# Mutating a minibinder against a bacterial acetyltransferase

The target is an Enterobacteriaceae protein, or possibly one domain of it, from the group of acetyltransferases that includes N-acetylases of ribosomal proteins.

Target sequence: MHGIGEMAIYECEKPLEIIGFGGISVRPLEHEQTHNLGYRFATAAWGKGLATEFCQRMLDYAFDERQLGRITAVVRPNHLASQRVLLKAGLALRGQVADVANAAPSLFYALSIDEWHRHRQGMIRHPNSGLIGF

Starting minibinder sequence: MPSKIKIVFSLKDMRKRAKTRRGRRKFLAYLKRFEKFIKLLIEEAENPEPDNQQVNGSSDIKDLKAQLASLESEIKKAEKEE

Every structure and binding outcome here is a prediction, with no laboratory measurement behind it.

## What does N52P do?

This variant is expected to be a stronger binder and becomes the working design. In a binder loop, Pro52 keeps the asparagine's packing against target Trp46 and His79 and adds a backbone hydrogen bond to target Ser82. Proline restricts the backbone, so it may hold the loop in a useful shape.

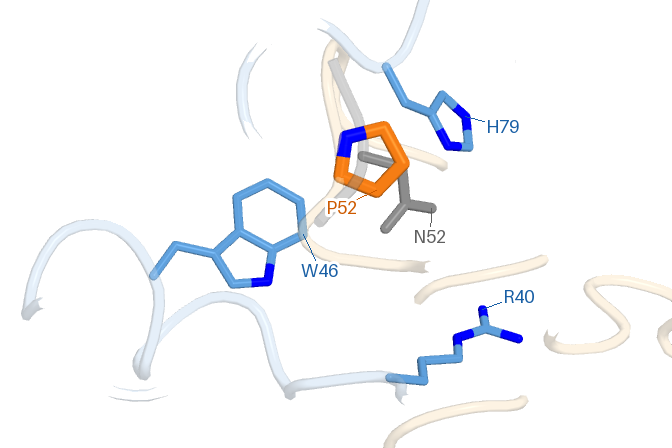
N52P is shown with the old side chain in gray, the new one in orange, and target Arg40, Trp46 and His79 in blue. Here and below, any dashes link polar atoms that lie close in one sampled model; the text goes by what most predictions agree on, which may be fewer bonds.

## How does P52V compare?

Valine is expected to make a weaker binder, so Pro52 stays. It still touches target Trp46 and His79, but the bond to target Ser82 goes, as does the backbone pairing of binder Gln53 with target Phe41. Proline's shape seems to matter more than simply being nonpolar.

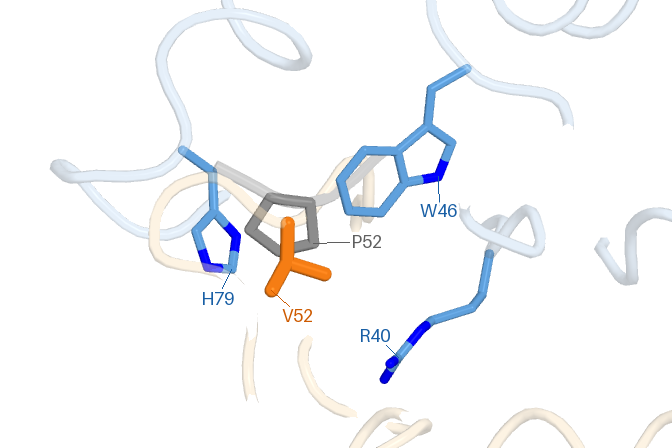
P52V sits beside target Arg40, Trp46 and His79.

## What happens with I5Q and F37W?

The pair is expected to give a far weaker binder, with no reliable placement on the target. In the working design, strand residue Ile5 nestles against target Ile9, Leu50 and Phe54, while Phe37, on the binder's second helix, covers target Ile18 through Phe21. A polar glutamine or an oversized tryptophan could upset these patches, and this trial cannot separate the two.

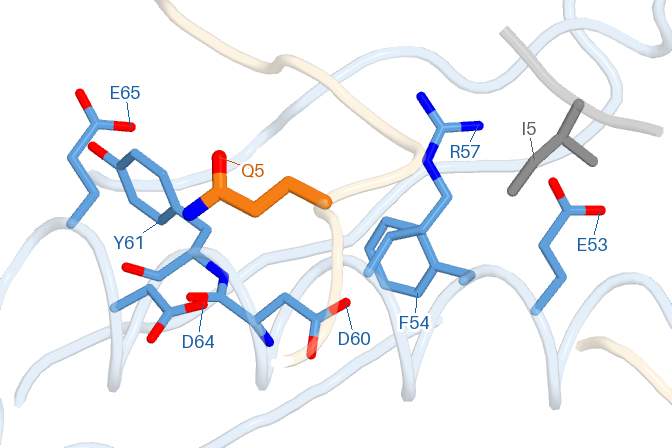
I5Q is laid onto the earlier design's pose, near target Glu53, Phe54 and Arg57.

## What about F37V?

A far weaker binder is predicted. Valine reaches target Ile18 and Ile19 but no longer Gly20 or Phe21. Its short, branched side chain probably cannot span this hydrophobic surface.

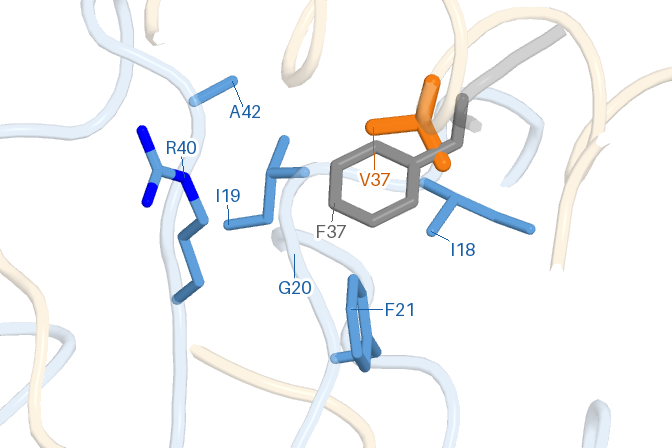
F37V faces target Ile18, Ile19, Gly20 and Phe21.

## How does D51S fare?

The design is expected to be a weaker binder. In the binder's loop, Asp51 packs against target Leu80 and Ala81 and hydrogen-bonds to their backbone, whereas serine only grazes target Trp46 and His79. Aspartate may be capping the start of a target helix, where exposed backbone NH groups welcome a negative charge.

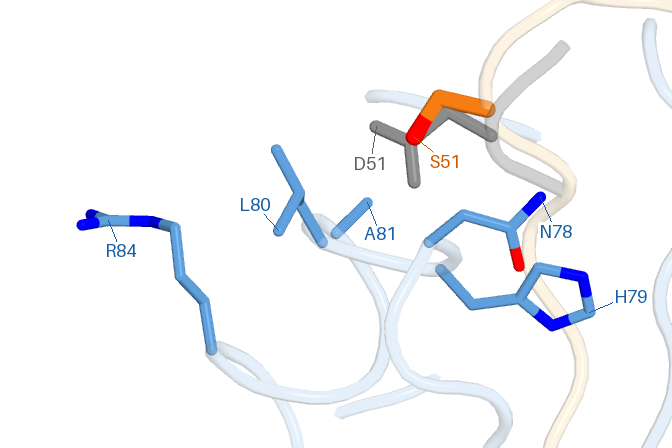
D51S appears with target His79, Leu80, Ala81 and Arg84.

## What do S10P and D51V do together?

They are expected to produce a much weaker binder. Loop residue Pro10 packs against target Met7, which serine hardly reaches. Binder Val51 meets target His79 but gives up the hydrogen bonds to target Leu80 and Ala81. That loss echoes D51S and is a plausible cause, though neither mutation is tested alone.

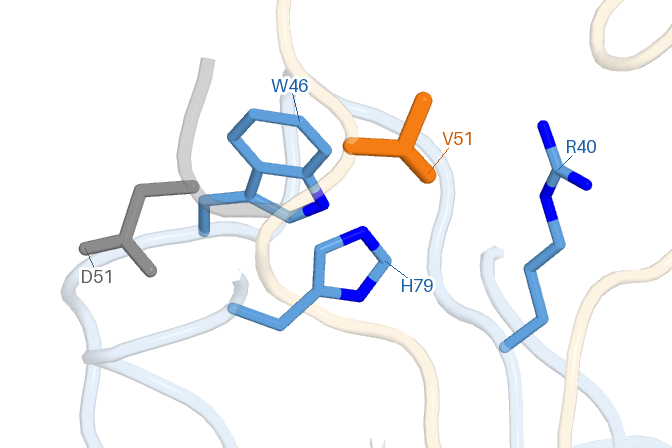
D51V is shown near target Arg40, Trp46 and His79, with the old binder laid onto the new pose.

## What about V8A with S10P?

This pairing is expected to be a stronger binder, and both mutations join the working design. Binder Ala8 keeps its backbone bond to target Ala8 and now packs against that residue instead of target Tyr10. Binder Pro10 again meets target Met7, and binder Ile7 gains target Met58. The segment may sit more snugly along the target's strand, but the credit belongs to the pair.

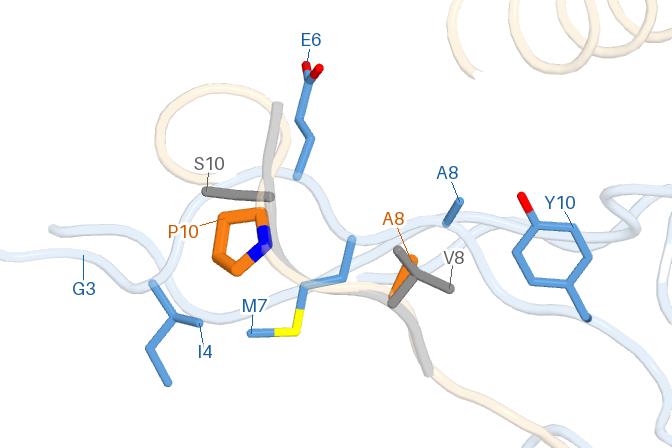
V8A and S10P lie alongside target Met7, Ala8 and Tyr10.

## What comes of Y30L and Q67R?

The prediction is a weaker binder. On the binder's second helix, Leu30 loses the tyrosine's contact with target Ala8. On its third, Arg67 gains a salt bridge to target Glu6. The new charge pair may be too little to offset the lost aromatic packing.

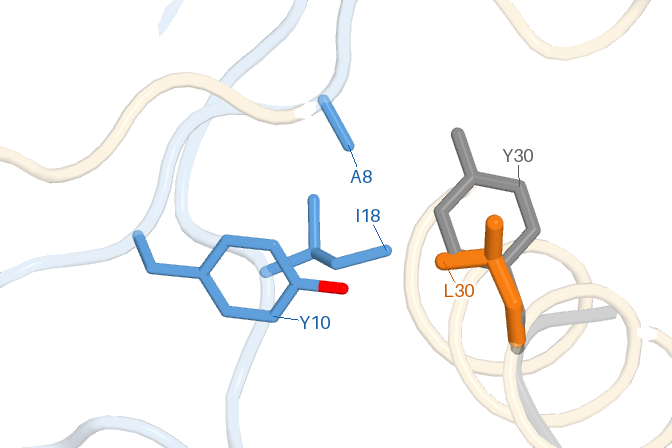
Y30L is drawn with target Ala8, Tyr10 and Ile18.

## How do S3K, P50G and Q53E fare?

Predicted binding stays about the same, and these loop mutations are not kept. Binder Lys3 trades a hydrogen bond to target Glu53 for contact with target Arg57. Binder Gly50, like the proline, only brushes target Trp46. The binder's new Glu53 gains a hydrogen bond to the backbone of target Gly47 but stops packing against target Phe41. Gains and losses may cancel.

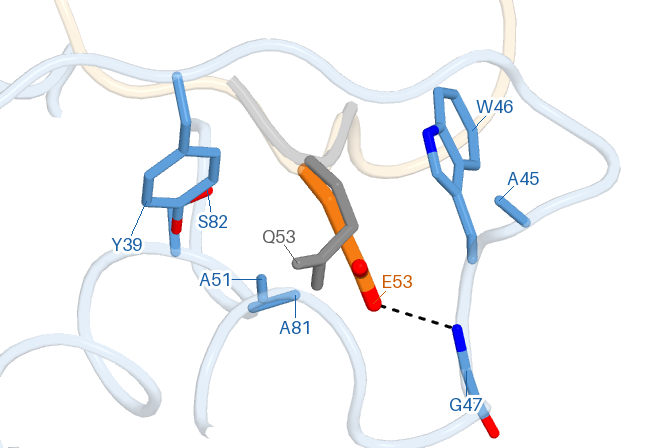
Q53E appears among target Tyr39, Trp46 and Gly47.

## What does Q54Y do?

Tyrosine is expected to make a weaker binder. Like glutamine, it lies against target Arg40 and His79 and bonds through its backbone to target His79 and Ser82. Nearby, however, binder Asp51 loses packing with target Ala81, and binder Pro52 with target Trp46. The bulky ring may nudge the loop out of position.

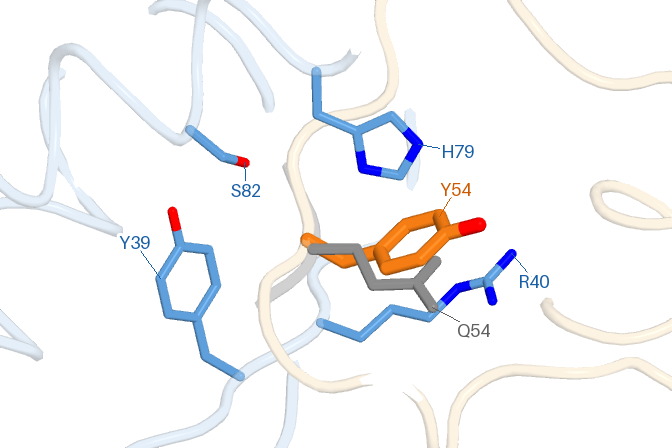
Q54Y is shown with target Tyr39, Arg40, His79 and Ser82.

## What happens with S3K, F37L and Q53E?

A stronger binder is expected, and all three mutations enter the working design. Unlike valine, binder Leu37 preserves contact with the whole stretch from target Ile18 to Phe21. Binder Glu53 again bonds to target Gly47, while binder Lys3 rests against target Arg57 despite their like charges.

S3K and Q53E make little difference when combined with P50G, which hints that leucine, a good helix former, helps here. Because P50G is also absent, that remains an inference.

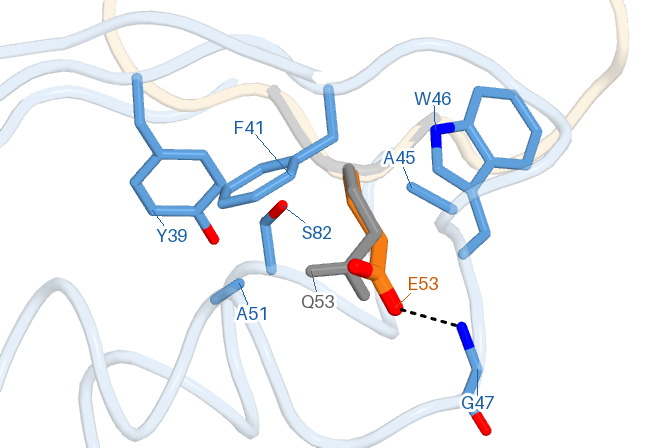
Q53E is drawn beside target Phe41, Trp46 and Gly47.

## How does N56G compare?

It is expected to bind about equally well, and Asn56 stays. Glycine keeps this loop position's backbone bond to target Val74 and loses the side-chain bond to target Arg27, which therefore seems dispensable.

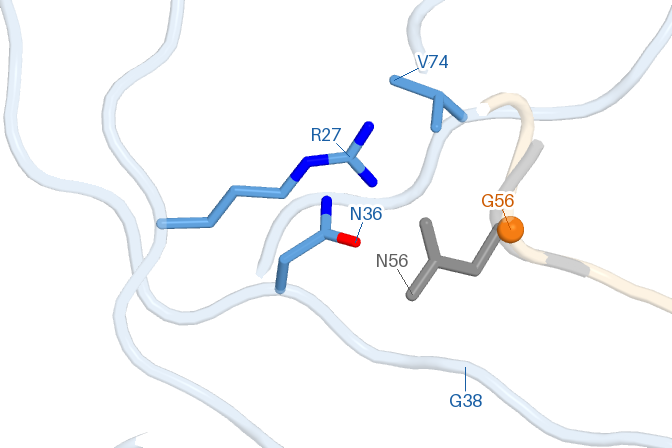
N56G lies near target Arg27, Asn36, Gly38 and Val74.

## What about Q54Y with S59A?

This variant is expected to be a weaker binder. In the binder's loop, Ala59 retains serine's backbone bond to target Arg40, and Tyr54 trades a backbone bond to target His79 for packing against it. Binder Glu53 also loses its backbone pairing with target Phe41, consistent with tyrosine disturbing the loop.

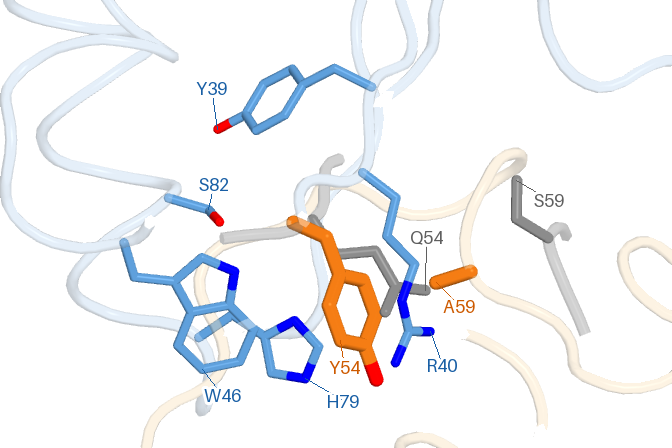
Q54Y and S59A appear with target Arg40, Trp46, His79 and Ser82.

## And Y30F with Q54Y?

Again, a weaker binder is predicted. Binder Phe30 keeps the tyrosine's contacts with target Ala8 and Ile18, while binder Tyr54 lacks the backbone bond to target His79. Given its result alone, Q54Y is the likelier cause.

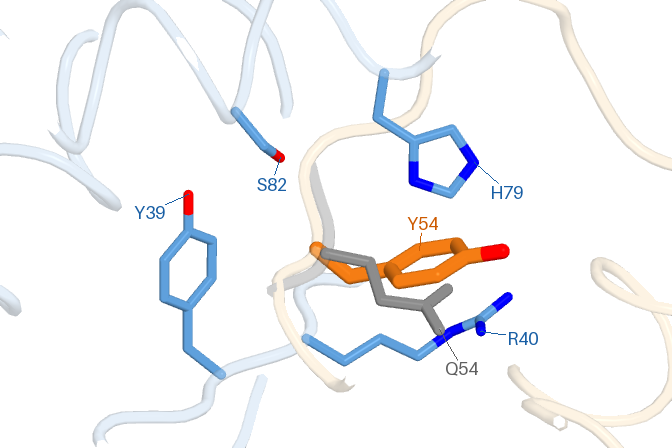
Q54Y sits among target Tyr39, Arg40, His79 and Ser82.

## What do R33P, L41E and E44F do?

The trio is expected to yield a far weaker binder, and its position on the target is uncertain. All three sit on the binder's second helix, where Arg33 bonds to the backbone of target Leu16, Leu41 touches target Phe21, Arg40 and Ala42, and Glu44 bonds to target Thr43. Proline could kink the helix, glutamate puts charge in a packed site, and phenylalanine cannot make the hydrogen bonds. Any of these could contribute.

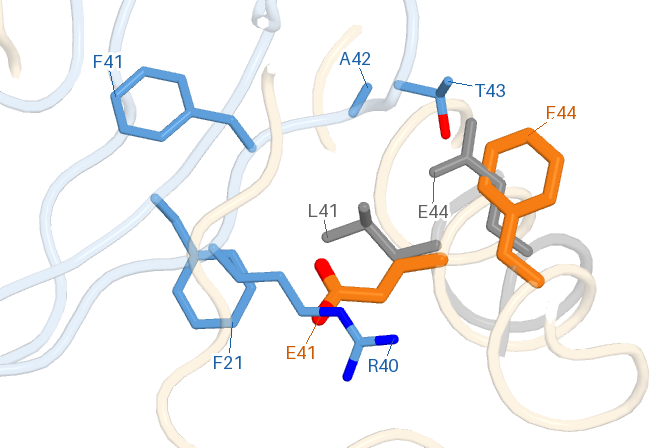
L41E and E44F are laid onto the earlier design's pose, near target Phe21, Arg40, Ala42 and Thr43.

## How does E81L fare?

No real change in binding is expected, and the mutation is not kept. Neither side chain makes lasting contact with the target from this end of the binder's third helix.

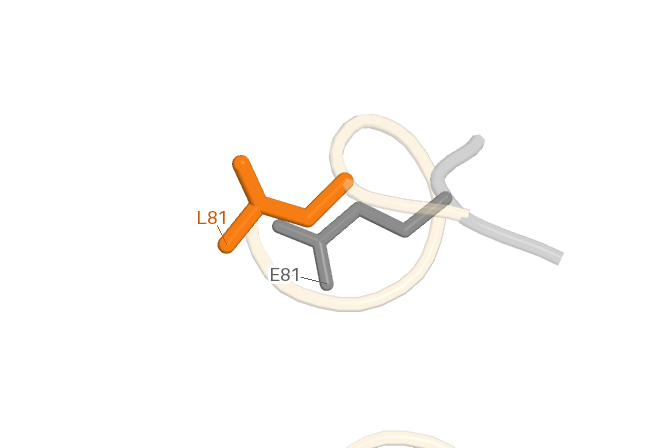
E81L is shown with no target residue close enough to draw.

## What comes of F34W, D51E and N56V?

Together they are expected to make a weaker binder. On the binder's second helix, Trp34 adds target Glu6 and Met7 to phenylalanine's contacts. Binder Val56 pairs with the backbone of target Tyr39, leaving target Val74 to binder Gly57, which suggests the loop has slipped. Binder Glu51 loses hold of target Leu80 and Ala81, so charge alone may not suffice there, although the three effects cannot be separated.

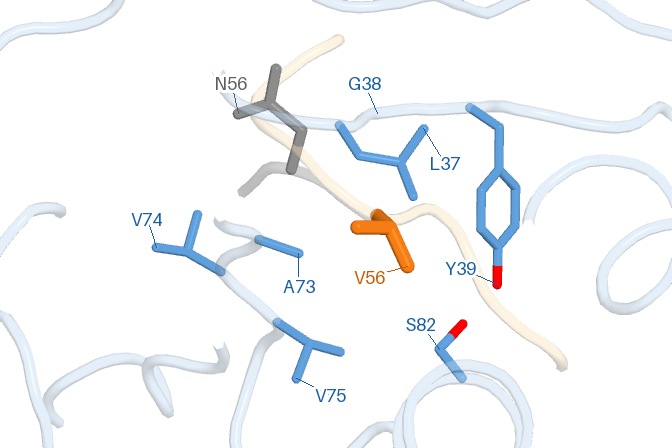
N56V is drawn with target Gly38, Tyr39 and Val74.

## What happens with I7L, L37A and Q67M?

A much weaker binder is expected. In the binder's strand, Leu7 gains target Ile9 but loses target Met58. Binder Ala37 no longer reaches target Ile19 or Gly20, and binder position 67 stays at the fringe of the interface. Reduced coverage at position 37 would fit the F37V result, though the other mutations may share the blame.

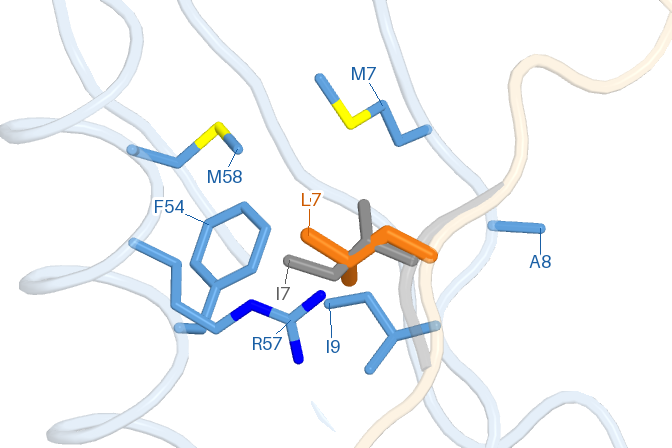
I7L faces target Met7, Ile9, Phe54, Arg57 and Met58.

## How do L41I and N56S fare?

This design is expected to be a far weaker binder. Binder Ile41 loses target Ala42, and its helix neighbor Leu37 loses target Phe21. Binder Ser56 drops the bond to target Arg27, but glycine does so with little effect. Suspicion therefore leans toward isoleucine, whose branch near the backbone may disturb the helix's fit.

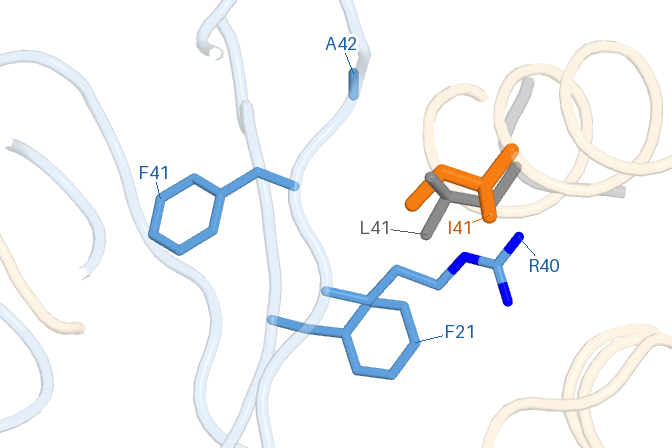
L41I appears beside target Phe21, Arg40, Phe41 and Ala42.

## The design with S3K, V8A, S10P, F37L, N52P and Q53E

The best design overall carries these six mutations. It is expected to be a far stronger binder than the starting design, and its interface is predicted with confidence.

Final sequence: MPKKIKIAFPLKDMRKRAKTRRGRRKFLAYLKRFEKLIKLLIEEAENPEPDPEQVNGSSDIKDLKAQLASLESEIKKAEKEE

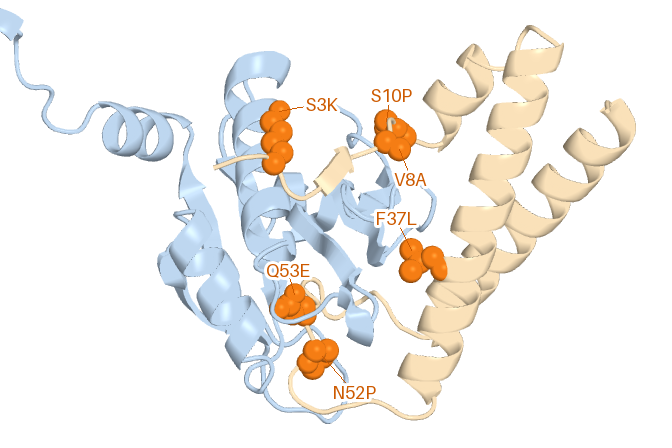
The whole final complex shows the target in pale blue and the binder in pale orange, with side chains that differ from the start as orange spheres.

## What this target wants from a binder

The predictions favor a binder strand that pairs with the backbone of target Ala8, Tyr10 and Cys12, with hydrophobic binder Ile5 and Ile7 facing the region around target Phe54. A small alanine at binder position 8 and proline at 10 are favored as a pair.

On the binder's second helix, they favor aromatic residues at 30 and 34 and leucines at 37 and 41, covering the surface around target Ile18 and Phe21. Binder Arg33 and Glu44 add hydrogen bonds at the edges. Designs with a short side chain at 37 or a replacement for Leu41 fare much worse, although only F37V is tested alone.

In the binder's long loop, the predictions favor Asp51 at the start of a target helix, a rigid Pro52 against target Trp46 and His79, and backbone bonds from positions 53 to 56 to target Phe41, Ser82, Tyr39 and Val74. They argue against replacing Asp51 or Pro52 and against a bulky tyrosine at 54, since new contacts seem to offer little when they disturb the loop's existing fit.